Designing a Minibinder Against a Helix-Turn-Helix Protein

The binder covered a largely hydrophobic face of a helix-turn-helix protein from Microbacteriaceae, made up of several helices and an exposed strand edge, with charged residues around the rim. All structures and binding effects described here were predicted by computer, not measured in a laboratory.

Target sequence: MRSSPIRDAATLGLVLRHARIQRGLTQTDLAEILDVHQSYIAGMEAGKSVKAVERLLEMARETGVTIIAEVDDDPVSGPRGNR

Starting 88-residue minibinder: SKRRVIKVRIRQRNGRTITIRLEYDPDKLKDKAEEVEAVAAEILPNRAQEEAKEMAREALKENGGPRSPEEIRVLVAFLSFLLRLLAA

The binder's second strand paired with the target's strand around Thr66, Ile68 and Glu70. Its first helix lay across the target's Ala52, Leu56 and Met59, and its third reached from there to the target's Leu12, Leu16 and Ala19. Each candidate carried mutations in the binder and was compared with the baseline, the best design up to that point.

With Gln12Met, Ile43Val, Phe78Met and Leu86Val, binding was predicted to be far poorer. Met12 still touched the target's Arg23, but Val43 in the first helix and Met78 in the third both lost the target's Leu56, and Val86 lost the target's Val15 and Leu16. Slimmer side chains probably left the hydrophobic face underfilled.

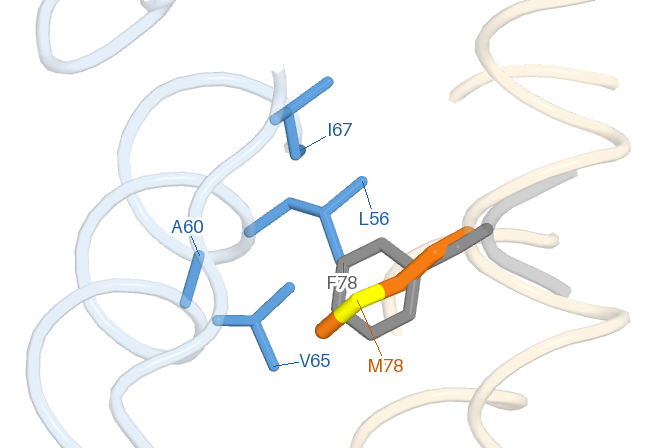
Phe78Met beside the target's Leu56, Ala60, Val65 and Ile67, with the old side chain gray, the new one orange and target residues blue. Only one of the repeated predictions is pictured each time, with dashes for its possible hydrogen bonds; the text goes by what most predictions agree on, which may be fewer bonds.

Ile43Arg with Leu85Gln was a probable impairment. Ile43 had rested on the target's Ala52, Val53 and Leu56, whereas arginine found no stable partner. In the third helix, Gln85 kept the target's Leu16 but lost Leu12 and Met44. Both sites seemed ill suited to polar groups, which are costly to bury.

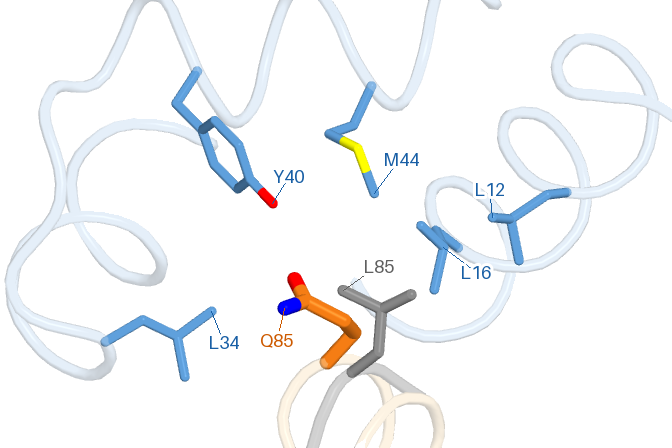
Leu85Gln with the target's Leu12, Leu16 and Met44.

The affinity of the Ile20Glu, Arg84Gly candidate was estimated to be below the baseline's. Before and after, binder positions 20 and 84 only grazed the target's Ile68 and Leu34, respectively, so their contacts explained little. Glycine may have loosened the third helix, where Leu85 lost the target's Leu16.

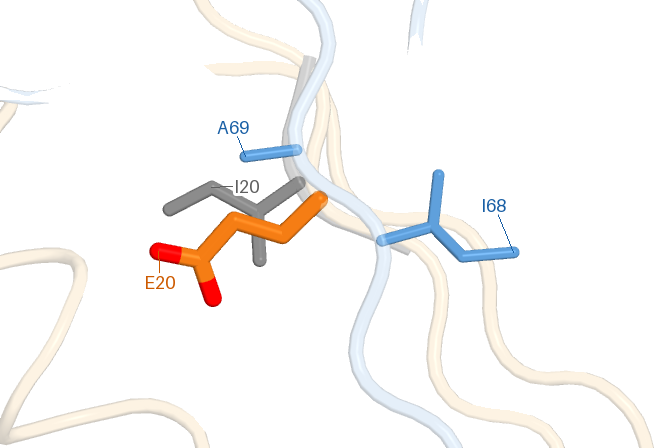
Ile20Glu near the target's Ile68 and Ala69.

When Arg47Asn, Arg84Gln, Leu85Ala and Ala87Val were made, predicted binding fell sharply. Asn47, in a loop, replaced a salt bridge to the target's Asp35 with a hydrogen bond, and Ala85 was too short to pack on the target's Leu12, Leu16 and Met44. These losses apparently outweighed new contacts from Gln84 to the target's Leu34 and from Val87's backbone to the target's Arg23.

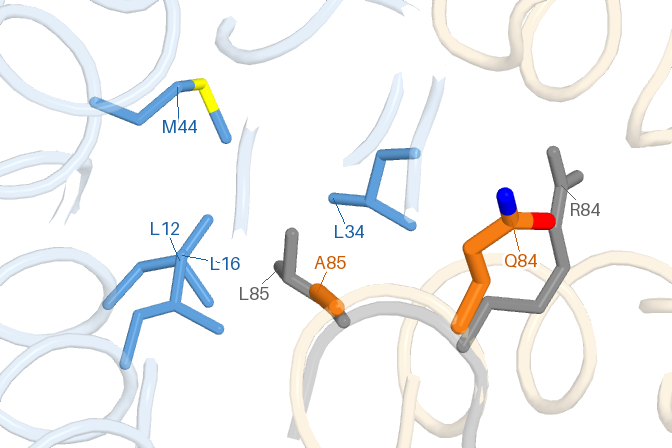
Leu85Ala and Arg84Gln with the target's Leu12, Leu16, Leu34 and Met44.

Arg16Lys, Glu23Asn, Ile43Leu and Phe78Val together probably impaired binding. Lys16 formed a salt bridge with the target's Asp73, and Leu43 kept isoleucine's contacts. However, Asn23 held its strand pairing without packing on the target's Ile68, and Val78 gave up the target's Leu56, Ala60 and Val65, plausibly the costliest change.

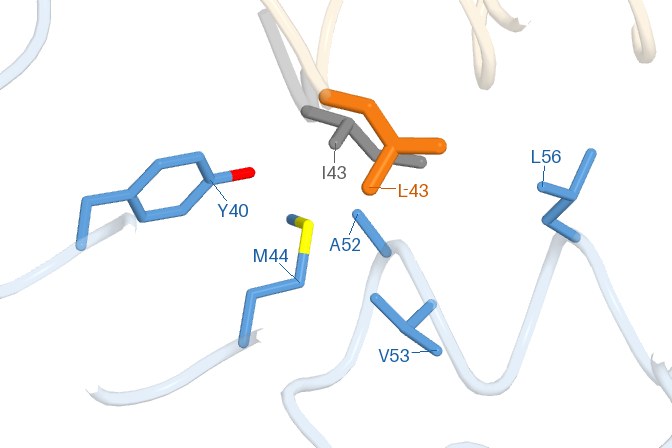
Ile43Leu among the target's Tyr40, Ala52, Val53 and Leu56.

For Glu35Thr with Leu85Met, estimated affinity was lower than the baseline's. Thr35, in the first helix, stayed on the target's Met59 but could not keep the salt bridge to Arg55, which the binder's Glu42 took over. Met85 traded the target's Leu12 for Leu34, so even a hydrophobic replacement sat differently.

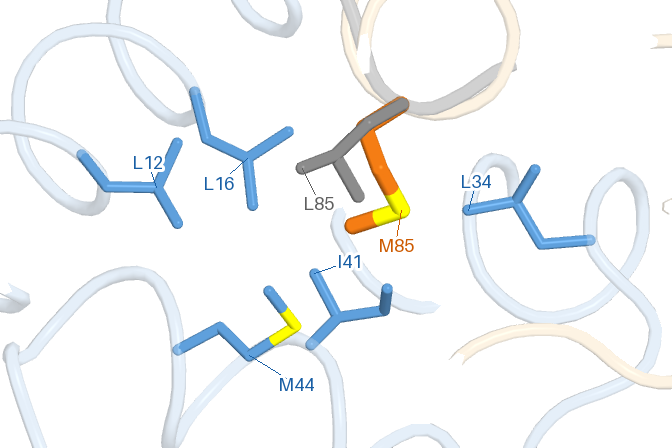
Leu85Met with the target's Leu12, Leu16, Leu34 and Met44.

With Ile43Leu and Leu82Ile, binding was likely to be poorer. Leu43 lost the target's Val53 this time, while Ile82 remained on the target's Ile67. The binder's Leu85 also slipped off the target's Leu16. Since these mutations only moved a branch point, side-chain shape appeared to matter as well as hydrophobicity.

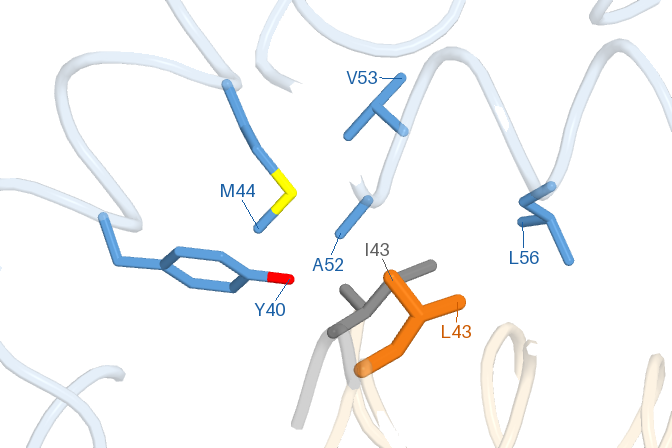
Ile43Leu beside the target's Ala52, Val53 and Leu56.

Leu22Asn, Pro45Asp, Phe81Leu and Leu85Met amounted to a severe predicted impairment. No reliable bound arrangement emerged, so the new contacts were unknown. In the baseline, the binder's Leu22 had covered the target's Ile67, Pro45 its Asp35 and Val36, Phe81 its Leu56, and Leu85 its Leu12, Leu16 and Met44. Disturbing these dispersed supports together may have been too much.

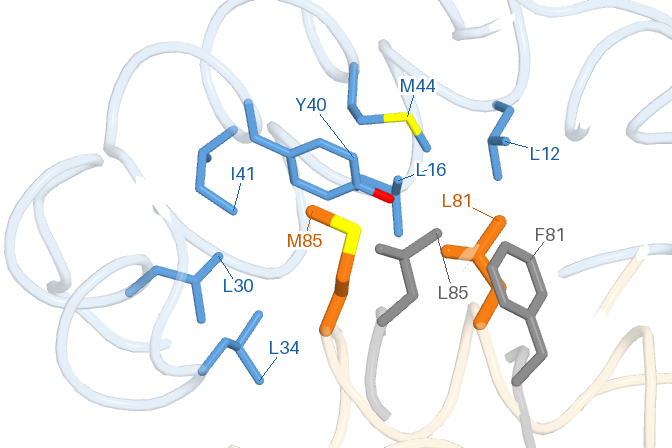
Leu85Met and Phe81Leu with the target's Leu12, Leu16, Tyr40 and Met44.

The affinity of the Lys30Arg, Leu86Phe candidate was estimated to exceed the baseline's, and it became the new baseline. Loop position 30 had no lasting target contact with either residue. Phe86 kept leucine's packing on the target's Val15, Leu16 and Ala19 and its backbone hydrogen bond to Arg23, while the binder's Phe81 gained the target's Leu12 and Val53. The larger ring plausibly filled this patch better, although it was not tested alone.

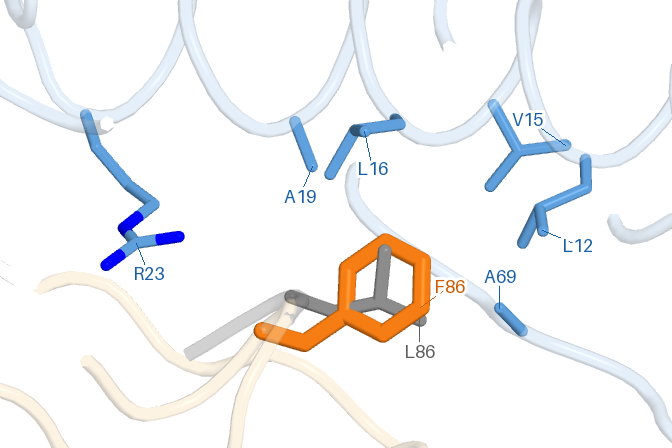
Leu86Phe with the target's Val15, Leu16, Ala19 and Arg23.

Once Gln12Thr, Arg21Thr, Leu29Met and Val36Ile were added, binding was expected to be better, and these were carried forward too. Thr12 kept packing on the target's Arg23 but lost a hydrogen bond to it, and Thr21 kept only backbone pairing with the target's Ile68. Met29 remained peripheral, and Ile36, like valine, lay on the target's Met59. These contacts did not explain the gain. Threonine's preference for strands may have helped, as the binder's Thr17 regained its pairing with the target's Asp72 and Phe86 reached the target's Ala69.

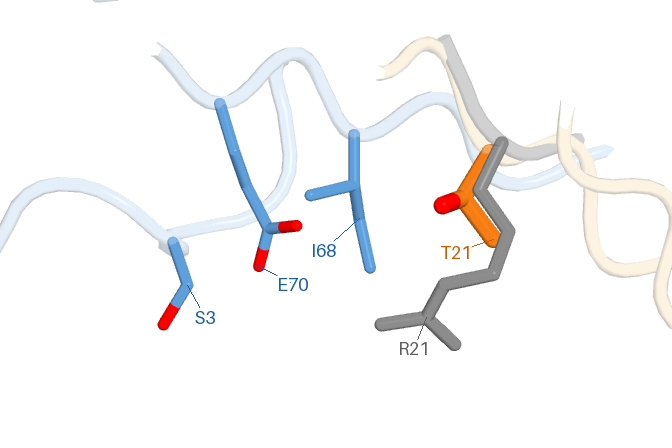
Arg21Thr beside the target's Ile68 and Glu70.

Thr12Asp, Arg16Gly, Ile36Val and Gly64Pro were a likely setback. Asp12 and Val36 kept their partners, and binder position 64 stayed off the interface. Arg16, on the second strand, had hydrogen-bonded to the target's Gln22 and packed on Asp72 and Pro75. Glycine, lacking a side chain, surrendered nearly all of this and may also have weakened the strand.

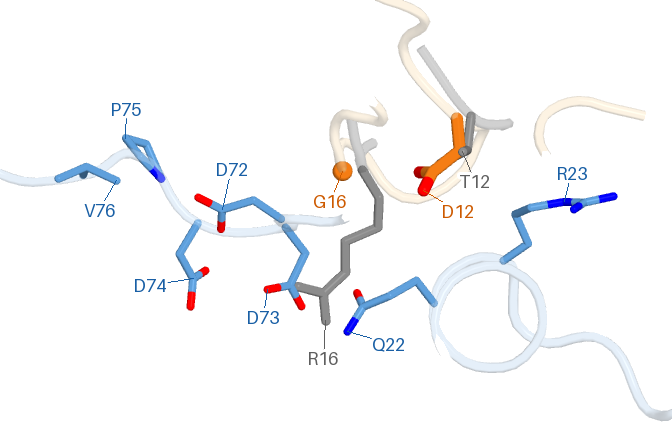
Arg16Gly and Thr12Asp near the target's Gln22, Arg23, Asp72 and Pro75.

Estimated affinity for Leu22Lys with Phe86Met was far below the baseline's, and the complex could not be modelled with confidence. A charge replaced the leucine on the target's Ile67, and a flexible chain replaced the ring that by now spanned the target's Leu12, Val15, Leu16, Ala19 and Ala69. Both polar substitutions at binder position 22 had thus accompanied an uncertain complex, suggesting a need for hydrophobicity there.

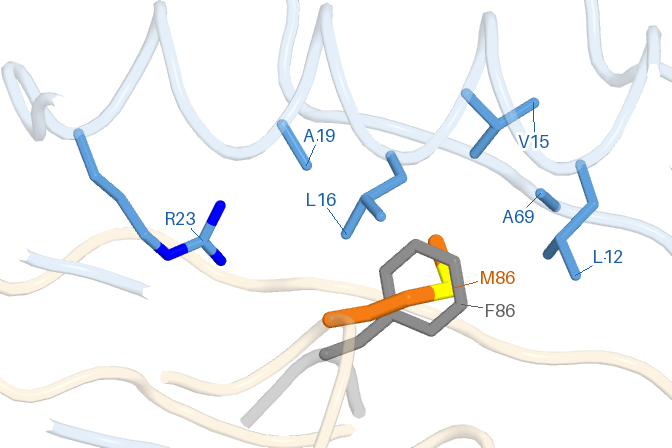
Phe86Met with the target's Leu12, Val15, Leu16, Ala19 and Ala69.

With Arg3His and Ile36Glu, binding was predicted to weaken. His3 lost arginine's faint contact with the target's Gly64 and Thr66. Glu36 left the target's Met59 and sat near its Glu62, where like charges would repel. The neighbouring binder residue Glu35 also lost its salt bridge to the target's Arg55.

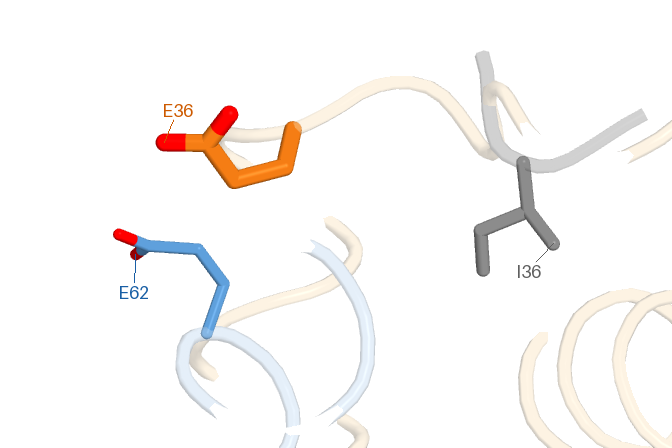
Ile36Glu near the target's Glu62, with the old binder laid onto the new pose.

Glu35Ala, Ala40Tyr, Leu82Phe and Ala87Ser were, on balance, a probable impairment. Phe82 extended from the target's Ile67 to Ile6 and Leu12, but Tyr40 found no steady partner and Ser87 remained marginal. Ala35 lost the salt bridge to the target's Arg55. As with Glu35Thr, the binder's Glu42 stepped in without rescuing the candidate.

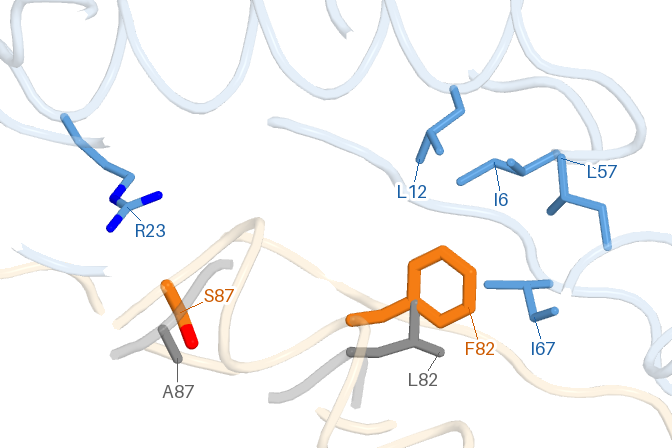
Leu82Phe and Ala87Ser with the target's Ile6, Leu12, Arg23 and Ile67.

The Arg30Tyr, Phe86Ile candidate had a lower estimated affinity than the baseline. Tyr30 lost arginine's slight contact with the target's Glu62 and Thr63. Of the ring's hydrophobic partners on the target, Ile86 retained only Val15. Like valine earlier, a side chain branched close to the backbone seemed unable to span this patch.

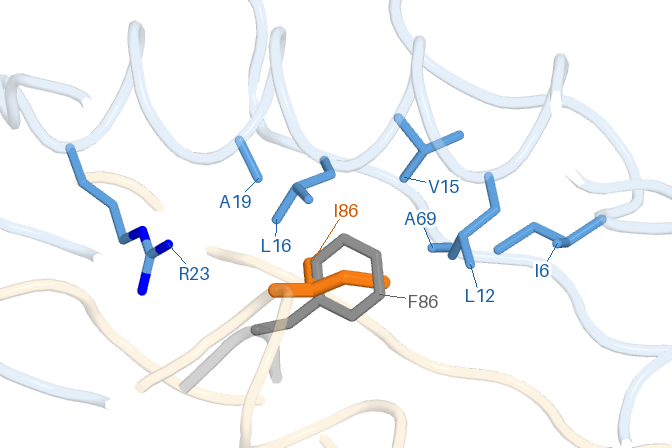
Phe86Ile with the target's Leu12, Val15, Leu16, Ala19 and Ala69.

When Ile20Trp and Phe78Met were made, binding was likely to be much poorer. Trp20 reached the target's Ile6, Val15, Ile67 and Ala69, far more than isoleucine had. Yet Met78 lost the target's Leu56 and Met59, and the binder's Leu22 came off the target's Ile67. The bulky tryptophan may have displaced existing packing, so new contacts were no guarantee of predicted gain.

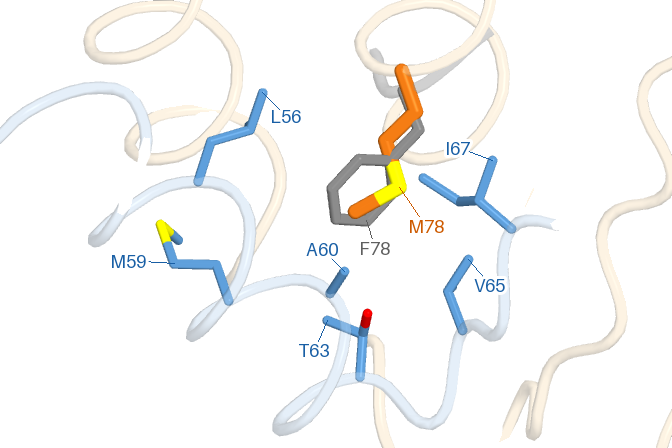
Phe78Met with the target's Leu56, Met59, Ala60 and Val65.

The best design therefore carried Gln12Thr, Arg21Thr, Leu29Met, Lys30Arg, Val36Ile and Leu86Phe. It was predicted to bind better than the starting design, with a confidently modelled interface.

Its sequence: SKRRVIKVRIRTRNGRTITITLEYDPDKMRDKAEEIEAVAAEILPNRAQEEAKEMAREALKENGGPRSPEEIRVLVAFLSFLLRLFAA

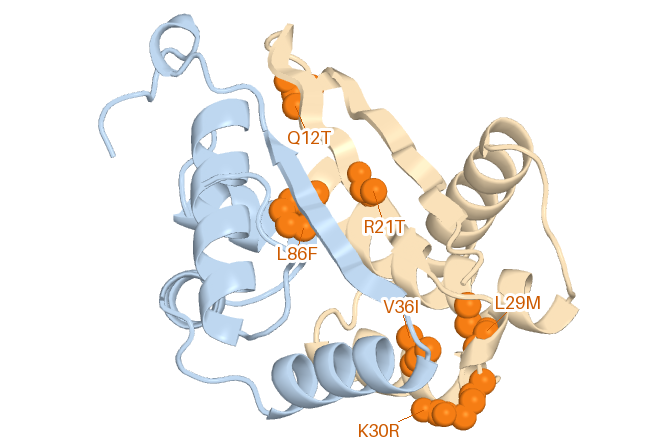
The whole final complex, with the target pale blue, the binder pale orange and side chains that differ from the start as orange spheres.

Because mutations always came in groups, the lessons for single positions remained inferences. The predictions favored a binder strand paired along the target's edge from Gly64 to Asp72, beside a closely fitted hydrophobic surface. On the binder, that meant phenylalanine at 86 over the target's Val15, Leu16 and Ala19, and at 78 over Leu56, Ala60 and Val65. It also meant leucine at 85 against the target's Leu12 and Leu16, leucine at 22 and 82 against Ile67, isoleucine at 43 against Ala52, Val53 and Leu56, and a branched hydrophobic residue at 36 against Met59.

At the rim, the predictions favored the binder's Glu35 opposite the target's Arg55, and its long Arg16 beside the target's Gln22 and Asp72. They disfavored smaller or polar side chains at the hydrophobic anchors, methionine in their place, glycine in the binder's strand or helix, and negative charge near the target's Glu62.